Designing a minibinder against ClpS

The surface this binder covers on ClpS, the ATP-dependent Clp protease adapter protein, spans a helix rich in charged residues, neighbouring strands with exposed hydrophobic side chains, and the C-terminal tail. The structures and binding effects described here, however plausible, are computed and have not been measured.

The target is: MVKEVPDQTPNNDEEGVITKEPPKSKKRKKPQKPGKFAVILHNDDYTPMEFVVYALQEVFNHPFDRAERIMLSVHKEGMGVAGIYRLEIAETKAYETAELAKENQYPLKITIEEIVE

The starting binder, 93 residues long, is: LKKAARKLLKKLKKLARKGTKKAAKKAVRLAKKFARKQFGKKATVSATGPDDDSPKPGMPWQFMIYYPKGKTAIILVQPPDDDSYDAAFILRR

Computed backbone of the complex, before any changes:
């Protein structure tokens, strides 16, 4: 992410693309406890920091301070966890985030990964 | 790996609930020890939250583990005033 409005050449990635390759989850013996998945936002040089905070507030319902912390993780570490949900909700949240980024022409990358808890 | 991760997460949750700078420094040390043991001596850890901010309830701690060939893992700890989860380990690549 850039601190302010980016003025660089657009990257080669698709705008608002959801990567549909979650970690390969093998069926486990305990069907009563379905796996949970992290929705992960990835850093790029073109998506404004303020947009990431906005998306975290609007799609993931985080208060500003928490959204800002997650955005800082994305900026500083290359990625940040927007939230953890069952697969269906994680996919919905990732899709909504990707659509919001696409509407604003930002190349924000969103992925879904299974967690260990 | 999964059993070691769960053991670490239990310790980190306790430290996050204390919320002191001393607890945060210990959490970083534990994350670094885990990373070196599980991913090798070249593994490094970068923390967001434990080192840079005053402790606040509800604020996540994120530890990024970087290991050879650009691979990463994530430790996420959230204090208990967010009931979506308390702690998670994510193995990337």
């Amino acid at each position: 992410m850039v601190k302010e409005v980016p003025d660089q050449t657009p990257n080669n990635d698709e705008e608002g693309v959801i990567t549909k390759e979650p970690p390969k989850s093998k069926k486990r013996k305990k069907p009563q406890k379905p796996g949970k998945f992290a929705v992960i936002l990835h850093n790029d040089d073109y998506t404004p920091m303020e947009f990431v905070v906005y998306a975290l507030q609007e799609v993931f319902n985080h208060p500003f301070d928490r959204a800002e912390r997650i955005m800082l993780s994305v900026h500083k570490e290359g990625m940040g966890v927007a939230g953890i949900y069952r697969l269906e909700i994680a996919e919905t949240k990732a899709y909504e985030t990707a659509e919001l980024a696409k509407e604003n022409q930002y190349p924000l990358k969103i992925t879904i990964e299974e967690i260990v808890e | 790996l999964k059993k070691a991760a769960r053991k670490l997460l239990k310790k980190l949750k306790k430290l996050a609930r204390k919320g002191t700078k001393k607890a945060a420094k210990k959490a970083v040390r534990l994350a670094k020890k885990f990373a070196r043991k599980q991913f090798g001596k070249k593994a490094t850890v970068s923390a967001t939250g434990p080192d840079d901010d005053s402790p606040k309830p509800g604020m996540p701690w994120q530890f990024m583990i970087y290991y050879p060939k650009g691979k990463t893992a994530i430790i996420l700890v959230q204090p208990p005033d967010d009931d979506s989860y308390d702690a998670a380990f994510i193995l990337r690549r």

Each variant edits the best design so far and is compared with it.

What does Tyr66Phe/Ala88Phe do to the starting binder? The predicted effect is negative. Binder Tyr66, on strand 2, hydrogen-bonds to target Glu77, backbone included, and phenylalanine lacks the hydroxyl for this. Phe88, on strand 4, adds target Ile84 to its contact with Ile115, but that apparently cannot offset the losses.

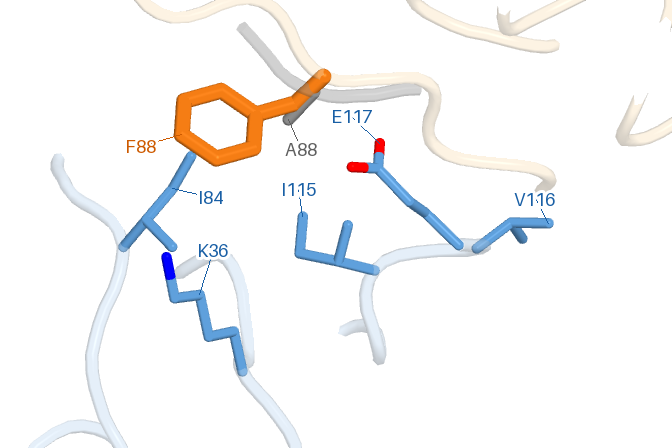
Ala88Phe near target Ile84 and Ile115, with the old side chain gray, the new one orange and target residues blue. Dashes in these pictures mark polar contacts in a single prediction; only those that persist from model to model count as bonds in the text.

What about reversing a loop charge with Lys56Asp? This is predicted to be neutral. The lysine only grazes target Asp65 and the aspartate makes no lasting contact, so the position seems to contribute little. The starting design stays.

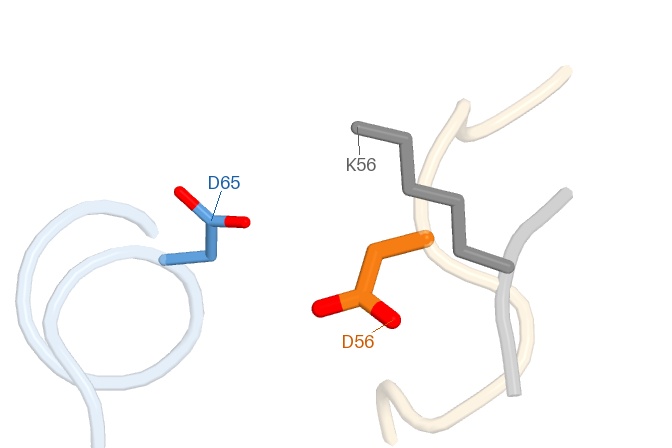
Lys56Asp beside target Asp65.

How does Gln62Asn/Phe89His fare? It is expected to reduce affinity sharply, and no reliable pose emerges. Binder Gln62, on strand 2, had hydrogen-bonded to the backbone of target Met79, while Phe89, on strand 4, lay against target Val116 and paired backbones with it. A shorter amide or a more polar ring could be responsible.

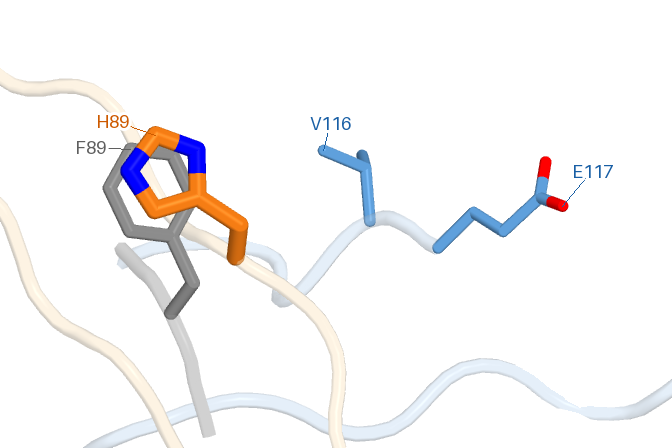
Phe89His with target Val116 and Glu117.

And Gln62Ser on its own? The predicted loss is large, again without a dependable pose. Serine is polar too, but like asparagine it is shorter, which suggests that glutamine's length is needed to reach the backbone of target Met79.

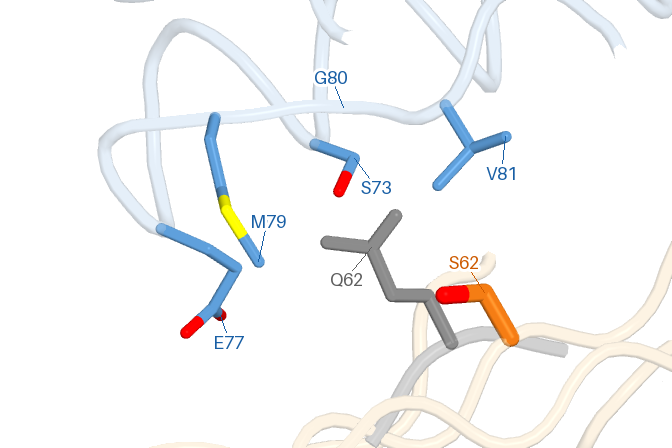
Gln62Ser with target Ser73, Glu77, Met79 and Val81.

What happens with Gly49Tyr/Lys56Asp/Tyr66Arg/Leu91Glu? The result is a predicted gain, and all four edits are carried forward. Binder Arg66 retains the hydrogen bond to the backbone of target Glu77 and adds a salt bridge to its carboxylate. In a loop, Tyr49 rests on target Arg69, which glycine hardly reached. Binder Asp56 and Glu91 make little or no contact. The charge pair and added packing are plausible causes, though neither is tested alone.

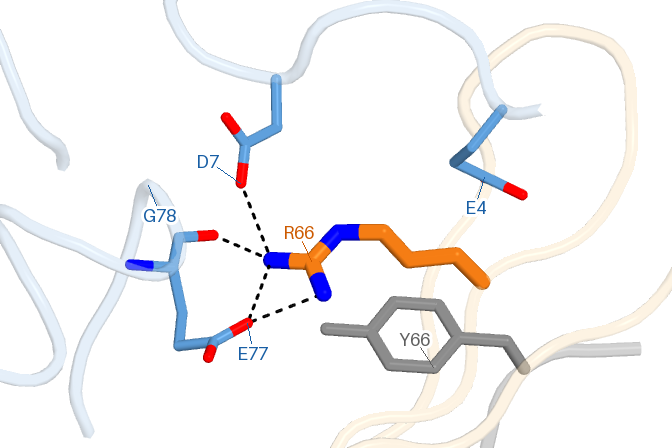
Tyr66Arg with target Glu77 and Gly78.

Does swapping isomers with Leu76Ile, on strand 3, matter? It is expected to enhance affinity and is kept. Both side chains sit against target Val81, but binder Thr48 now gains hydrogen bonds to target Glu77, while some contacts elsewhere lapse. Isoleucine's branching suits strands and may seat the sheet better.

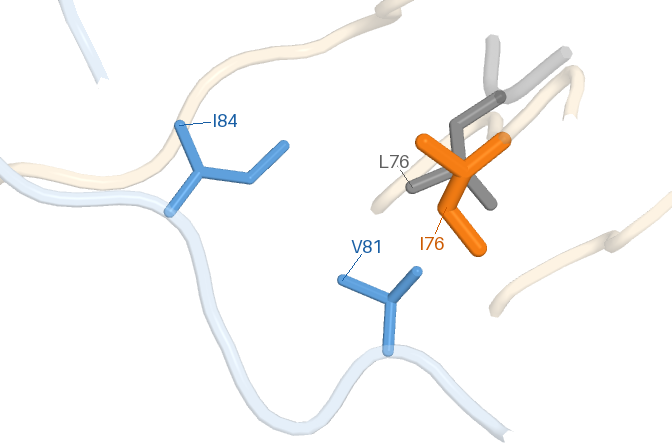
Leu76Ile with target Val81 and Ile84.

Where does Arg6Asn/Asp83Asn lead? To a large predicted loss. Arg6, on the binder's first helix, lay along target Val116 and Glu117. The shorter, uncharged asparagine loses both, and nearby binder Leu9 also lets go of Glu117. Since the binder's loop residue Asp83 only brushed target Ile84, a looser hold on the tail is the likelier cause.

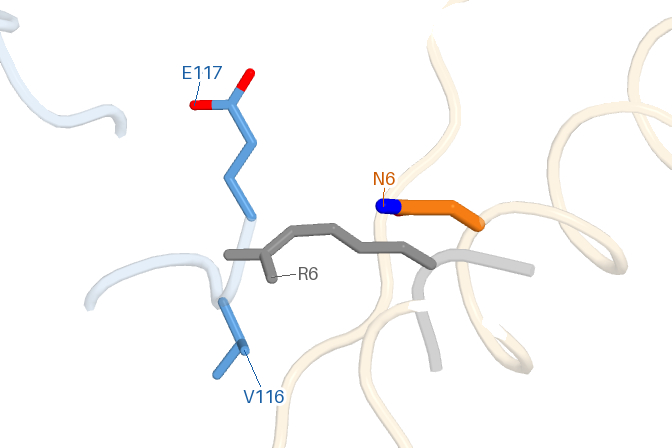
Arg6Asn with target Val116 and Glu117.

What is the effect of Ala5Gln/Arg66Ile? It is predicted to be strongly deleterious, leaving no credible pose. Isoleucine can supply neither the hydrogen bond nor the salt bridge that binder Arg66 made with target Glu77. Helical Ala5 scarcely met target Val116, although a larger residue there may also interfere.

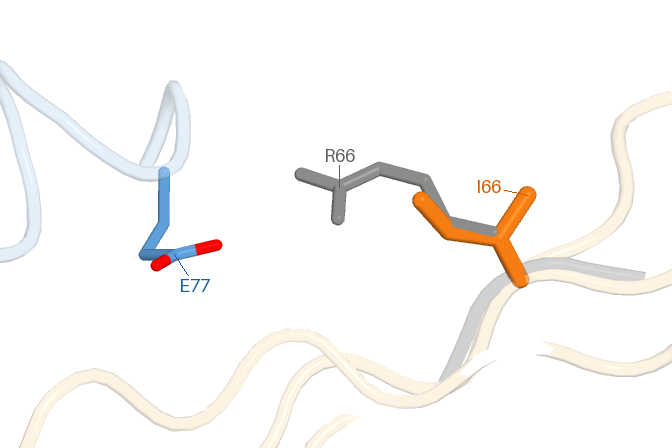
Arg66Ile laid onto the earlier pose, beside target Glu77.

How about Leu9Phe/Arg66Gln? Here too the predicted loss is large and the pose uncertain. Glutamine can donate hydrogen bonds but has no charge to pair with target Glu77. The bulkier Phe9 may also fit poorly where the binder's helical leucine met target Glu117, so the blame cannot be assigned.

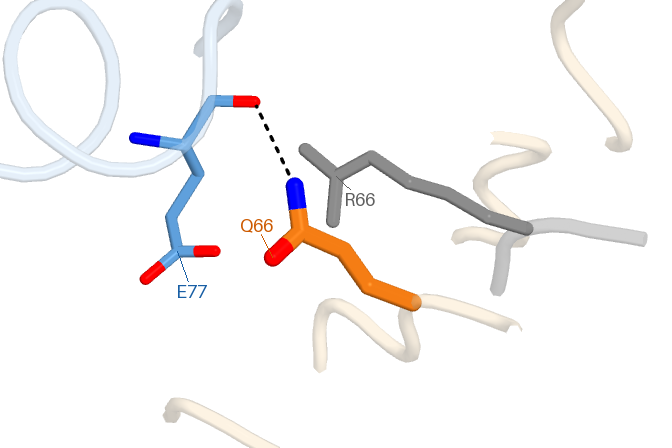
Arg66Gln beside target Glu77.

What comes of Ser46Ala/Asp81Tyr? The predicted effect is strongly negative. On binder strand 1, alanine gives up serine's hydrogen bond to target Glu77. In a binder loop, Tyr81 merely leans on the target's Arg66, where aspartate formed a salt bridge. Packing appears a poor substitute for these polar links.

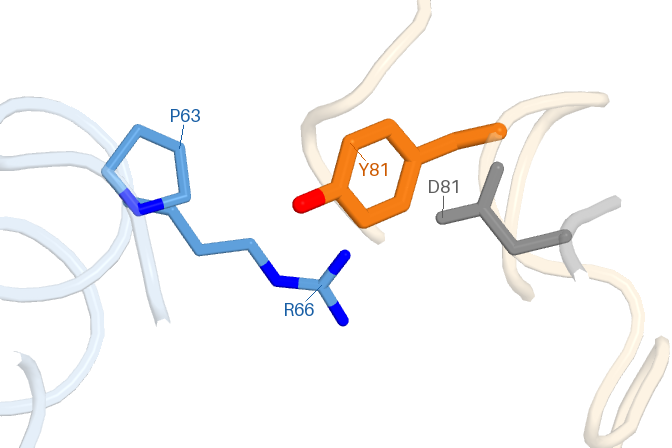
Asp81Tyr with target Pro63 and Arg66, the old binder laid onto the new pose.

How does the binder respond to Asp81Asn/Ser84Pro/Phe89Gly/Arg92Lys? Affinity is expected to fall steeply, and no pose is trustworthy. The edits remove the charge facing target Arg66 and the ring covering target Val116. They also put proline at a loop position without steady contact and shorten the binder's Arg92, which spanned target Met79 and Glu113. Any of these could contribute.

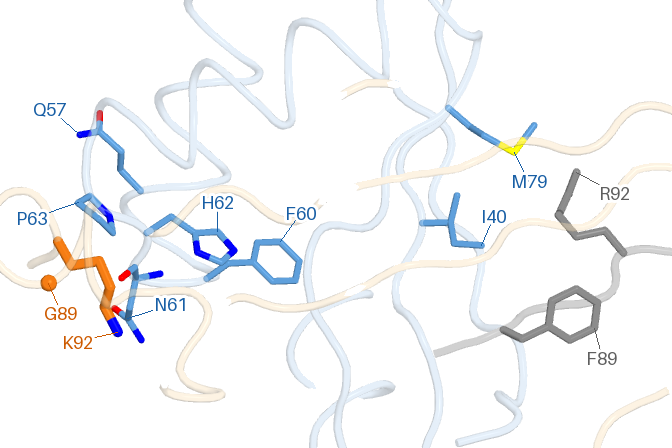
Arg92Lys and Phe89Gly laid onto the earlier pose, with target Ile40, Phe60 and Met79 among the residues drawn.

What does Met59Phe/Glu91Asp bring? A predicted gain, so both edits stay. The contacts do not readily explain it: the loop methionine lay against target Asp65, Arg66 and Arg69, whereas phenylalanine only skims the arginines, and binder position 91 has no steady contact either way. Binder Pro60 does trade target Arg69 for Ile70, perhaps a better hydrophobic match.

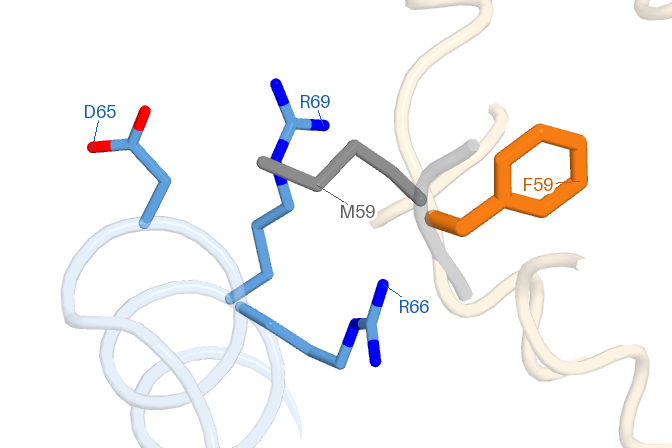
Met59Phe with target Asp65, Arg66 and Arg69.

What follows from Ala5Gly/Phe59Lys/Ile74Thr/Phe89Tyr? The predicted effect is severely negative, with no convincing pose. Threonine adds polarity where binder Ile74, on strand 3, met target Met79, and tyrosine adds a hydroxyl to the ring on target Val116. Glycine may weaken the binder's helix, and lysine brings positive charge near target Arg66 and Arg69. These possibilities cannot be separated.

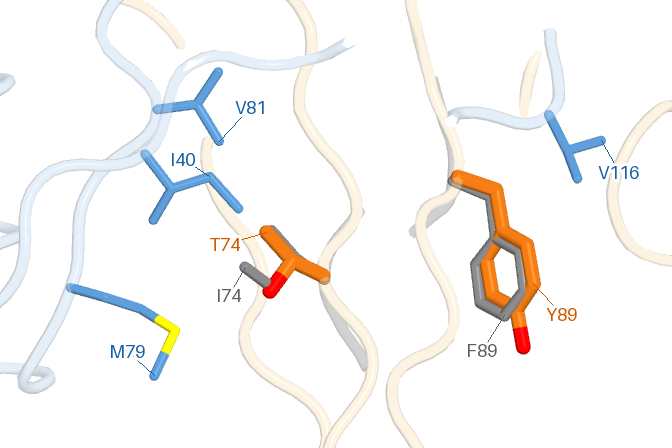
Ile74Thr and Phe89Tyr laid onto the earlier pose, with target Met79, Val81 and Val116.

And the loop edits Pro79Asp/Asp86Glu? They are predicted to be beneficial and are carried forward. Binder position 79 remains at the fringe of target Arg66, and position 86 still makes no stable contact. Elsewhere, binder Phe59 gains a backbone hydrogen bond to target Arg69 as binder Asp56 loses a salt bridge to it. Extra negative charge near the arginines may help, but the contacts leave the reason open.

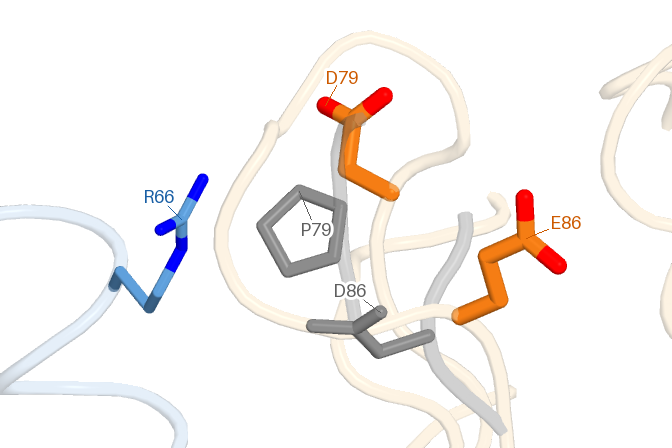
Pro79Asp and Asp86Glu, with target Arg66.

How does Ala47Ser/Tyr49Arg/Gly58Ser/Ile90Ala turn out? It gives a large predicted loss and no reliable pose. Alanine strips away most of binder Ile90, which on strand 4 nestled against target Ala38 and Ile115, while Arg49 sets a like charge by target Arg69. Both seem likelier causes than the serines, which replace loop residues that hardly touched the target.

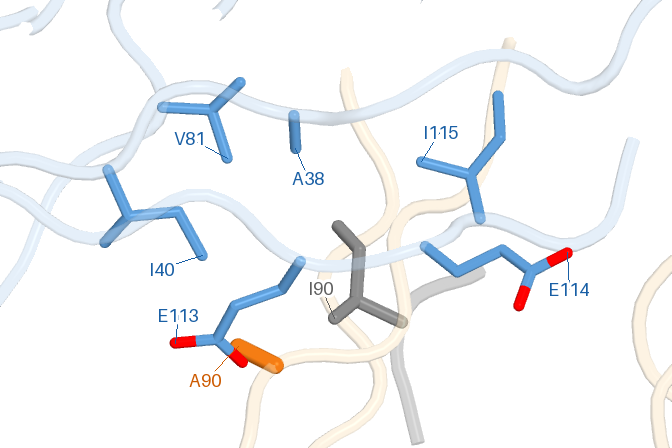
Ile90Ala laid onto the earlier pose, with target Ala38, Ile40 and Ile115.

What about Arg66Lys/Asp82Phe/Ser84Ile/Arg92His? This is expected to reduce affinity greatly, and the pose shifts. Binder Lys66 preserves both links to target Glu77, and position 84 still lacks steady contact. However, Phe82 forfeits the binder loop's salt bridge to target Arg66, and His92 offers target Glu113 a hydrogen bond in place of a salt bridge. The lost charge pairs may explain the result.

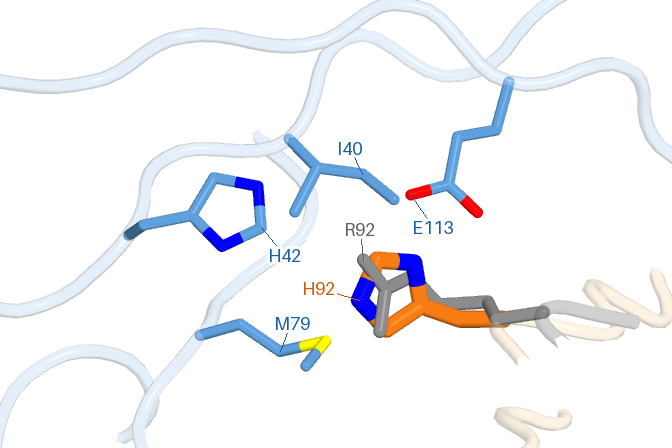
Arg92His with target Ile40, His42, Met79 and Glu113.

What does Ile74Leu/Ile90Lys do? It is predicted to be highly deleterious, with no pose that can be trusted. Lysine puts a charge where binder Ile90 met the nonpolar target residues Ala38 and Ile115. Leucine is a milder change, though it could alter the fit against target Met79.

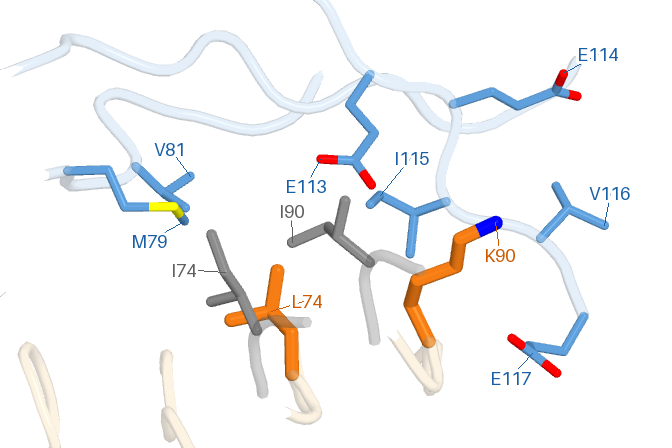
Ile90Lys and Ile74Leu with target Met79, Val81 and Ile115.

The best design overall is the variant that added Pro79Asp/Asp86Glu. It carries Gly49Tyr/Lys56Asp/Met59Phe/Tyr66Arg/Leu76Ile/Pro79Asp/Asp86Glu/Leu91Asp and shows a large predicted gain over the start, with a confidently modelled interface.

Its sequence is: LKKAARKLLKKLKKLARKGTKKAAKKAVRLAKKFARKQFGKKATVSATYPDDDSPDPGFPWQFMIRYPKGKTAIIIVQDPDDDSYEAAFIDRR

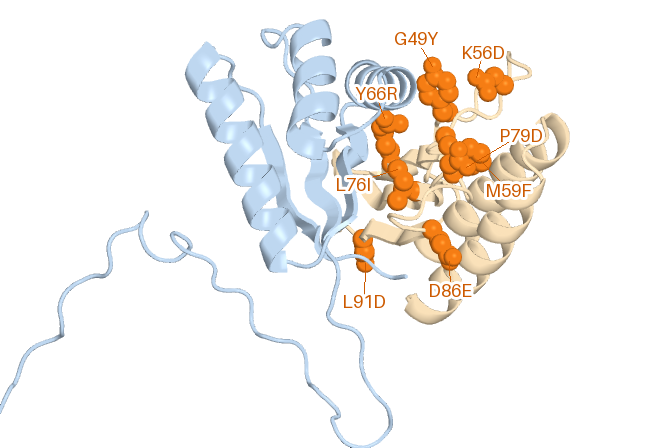
The final complex, with the target pale blue, the binder pale orange and side chains that differ from the start as orange spheres.

The predictions favor a binder that surrounds target Glu77 with hydrogen-bond donors, namely Ser46, Thr48 and a long, positive residue at position 66, and that keeps Gln62 to reach the target's strand backbone. They favor opposite charges at the edges, with binder Asp82 facing target Arg66 and binder Arg92 facing target Glu113. Between these, binder Met64, Ile74, Ile76 and Ile90 provide hydrophobic cover for target Met79, Val81, Ala38 and Ile115. Binder Phe89 and Arg6 hold the target's tail, and binder Tyr49 rests on target Arg69.

The clearest thing to avoid is shortening the binder's Gln62. The combined edits also argue, less directly, against removing its salt bridges, leaving position 66 without a donor, or making positions 74, 89 and 90 smaller or more polar.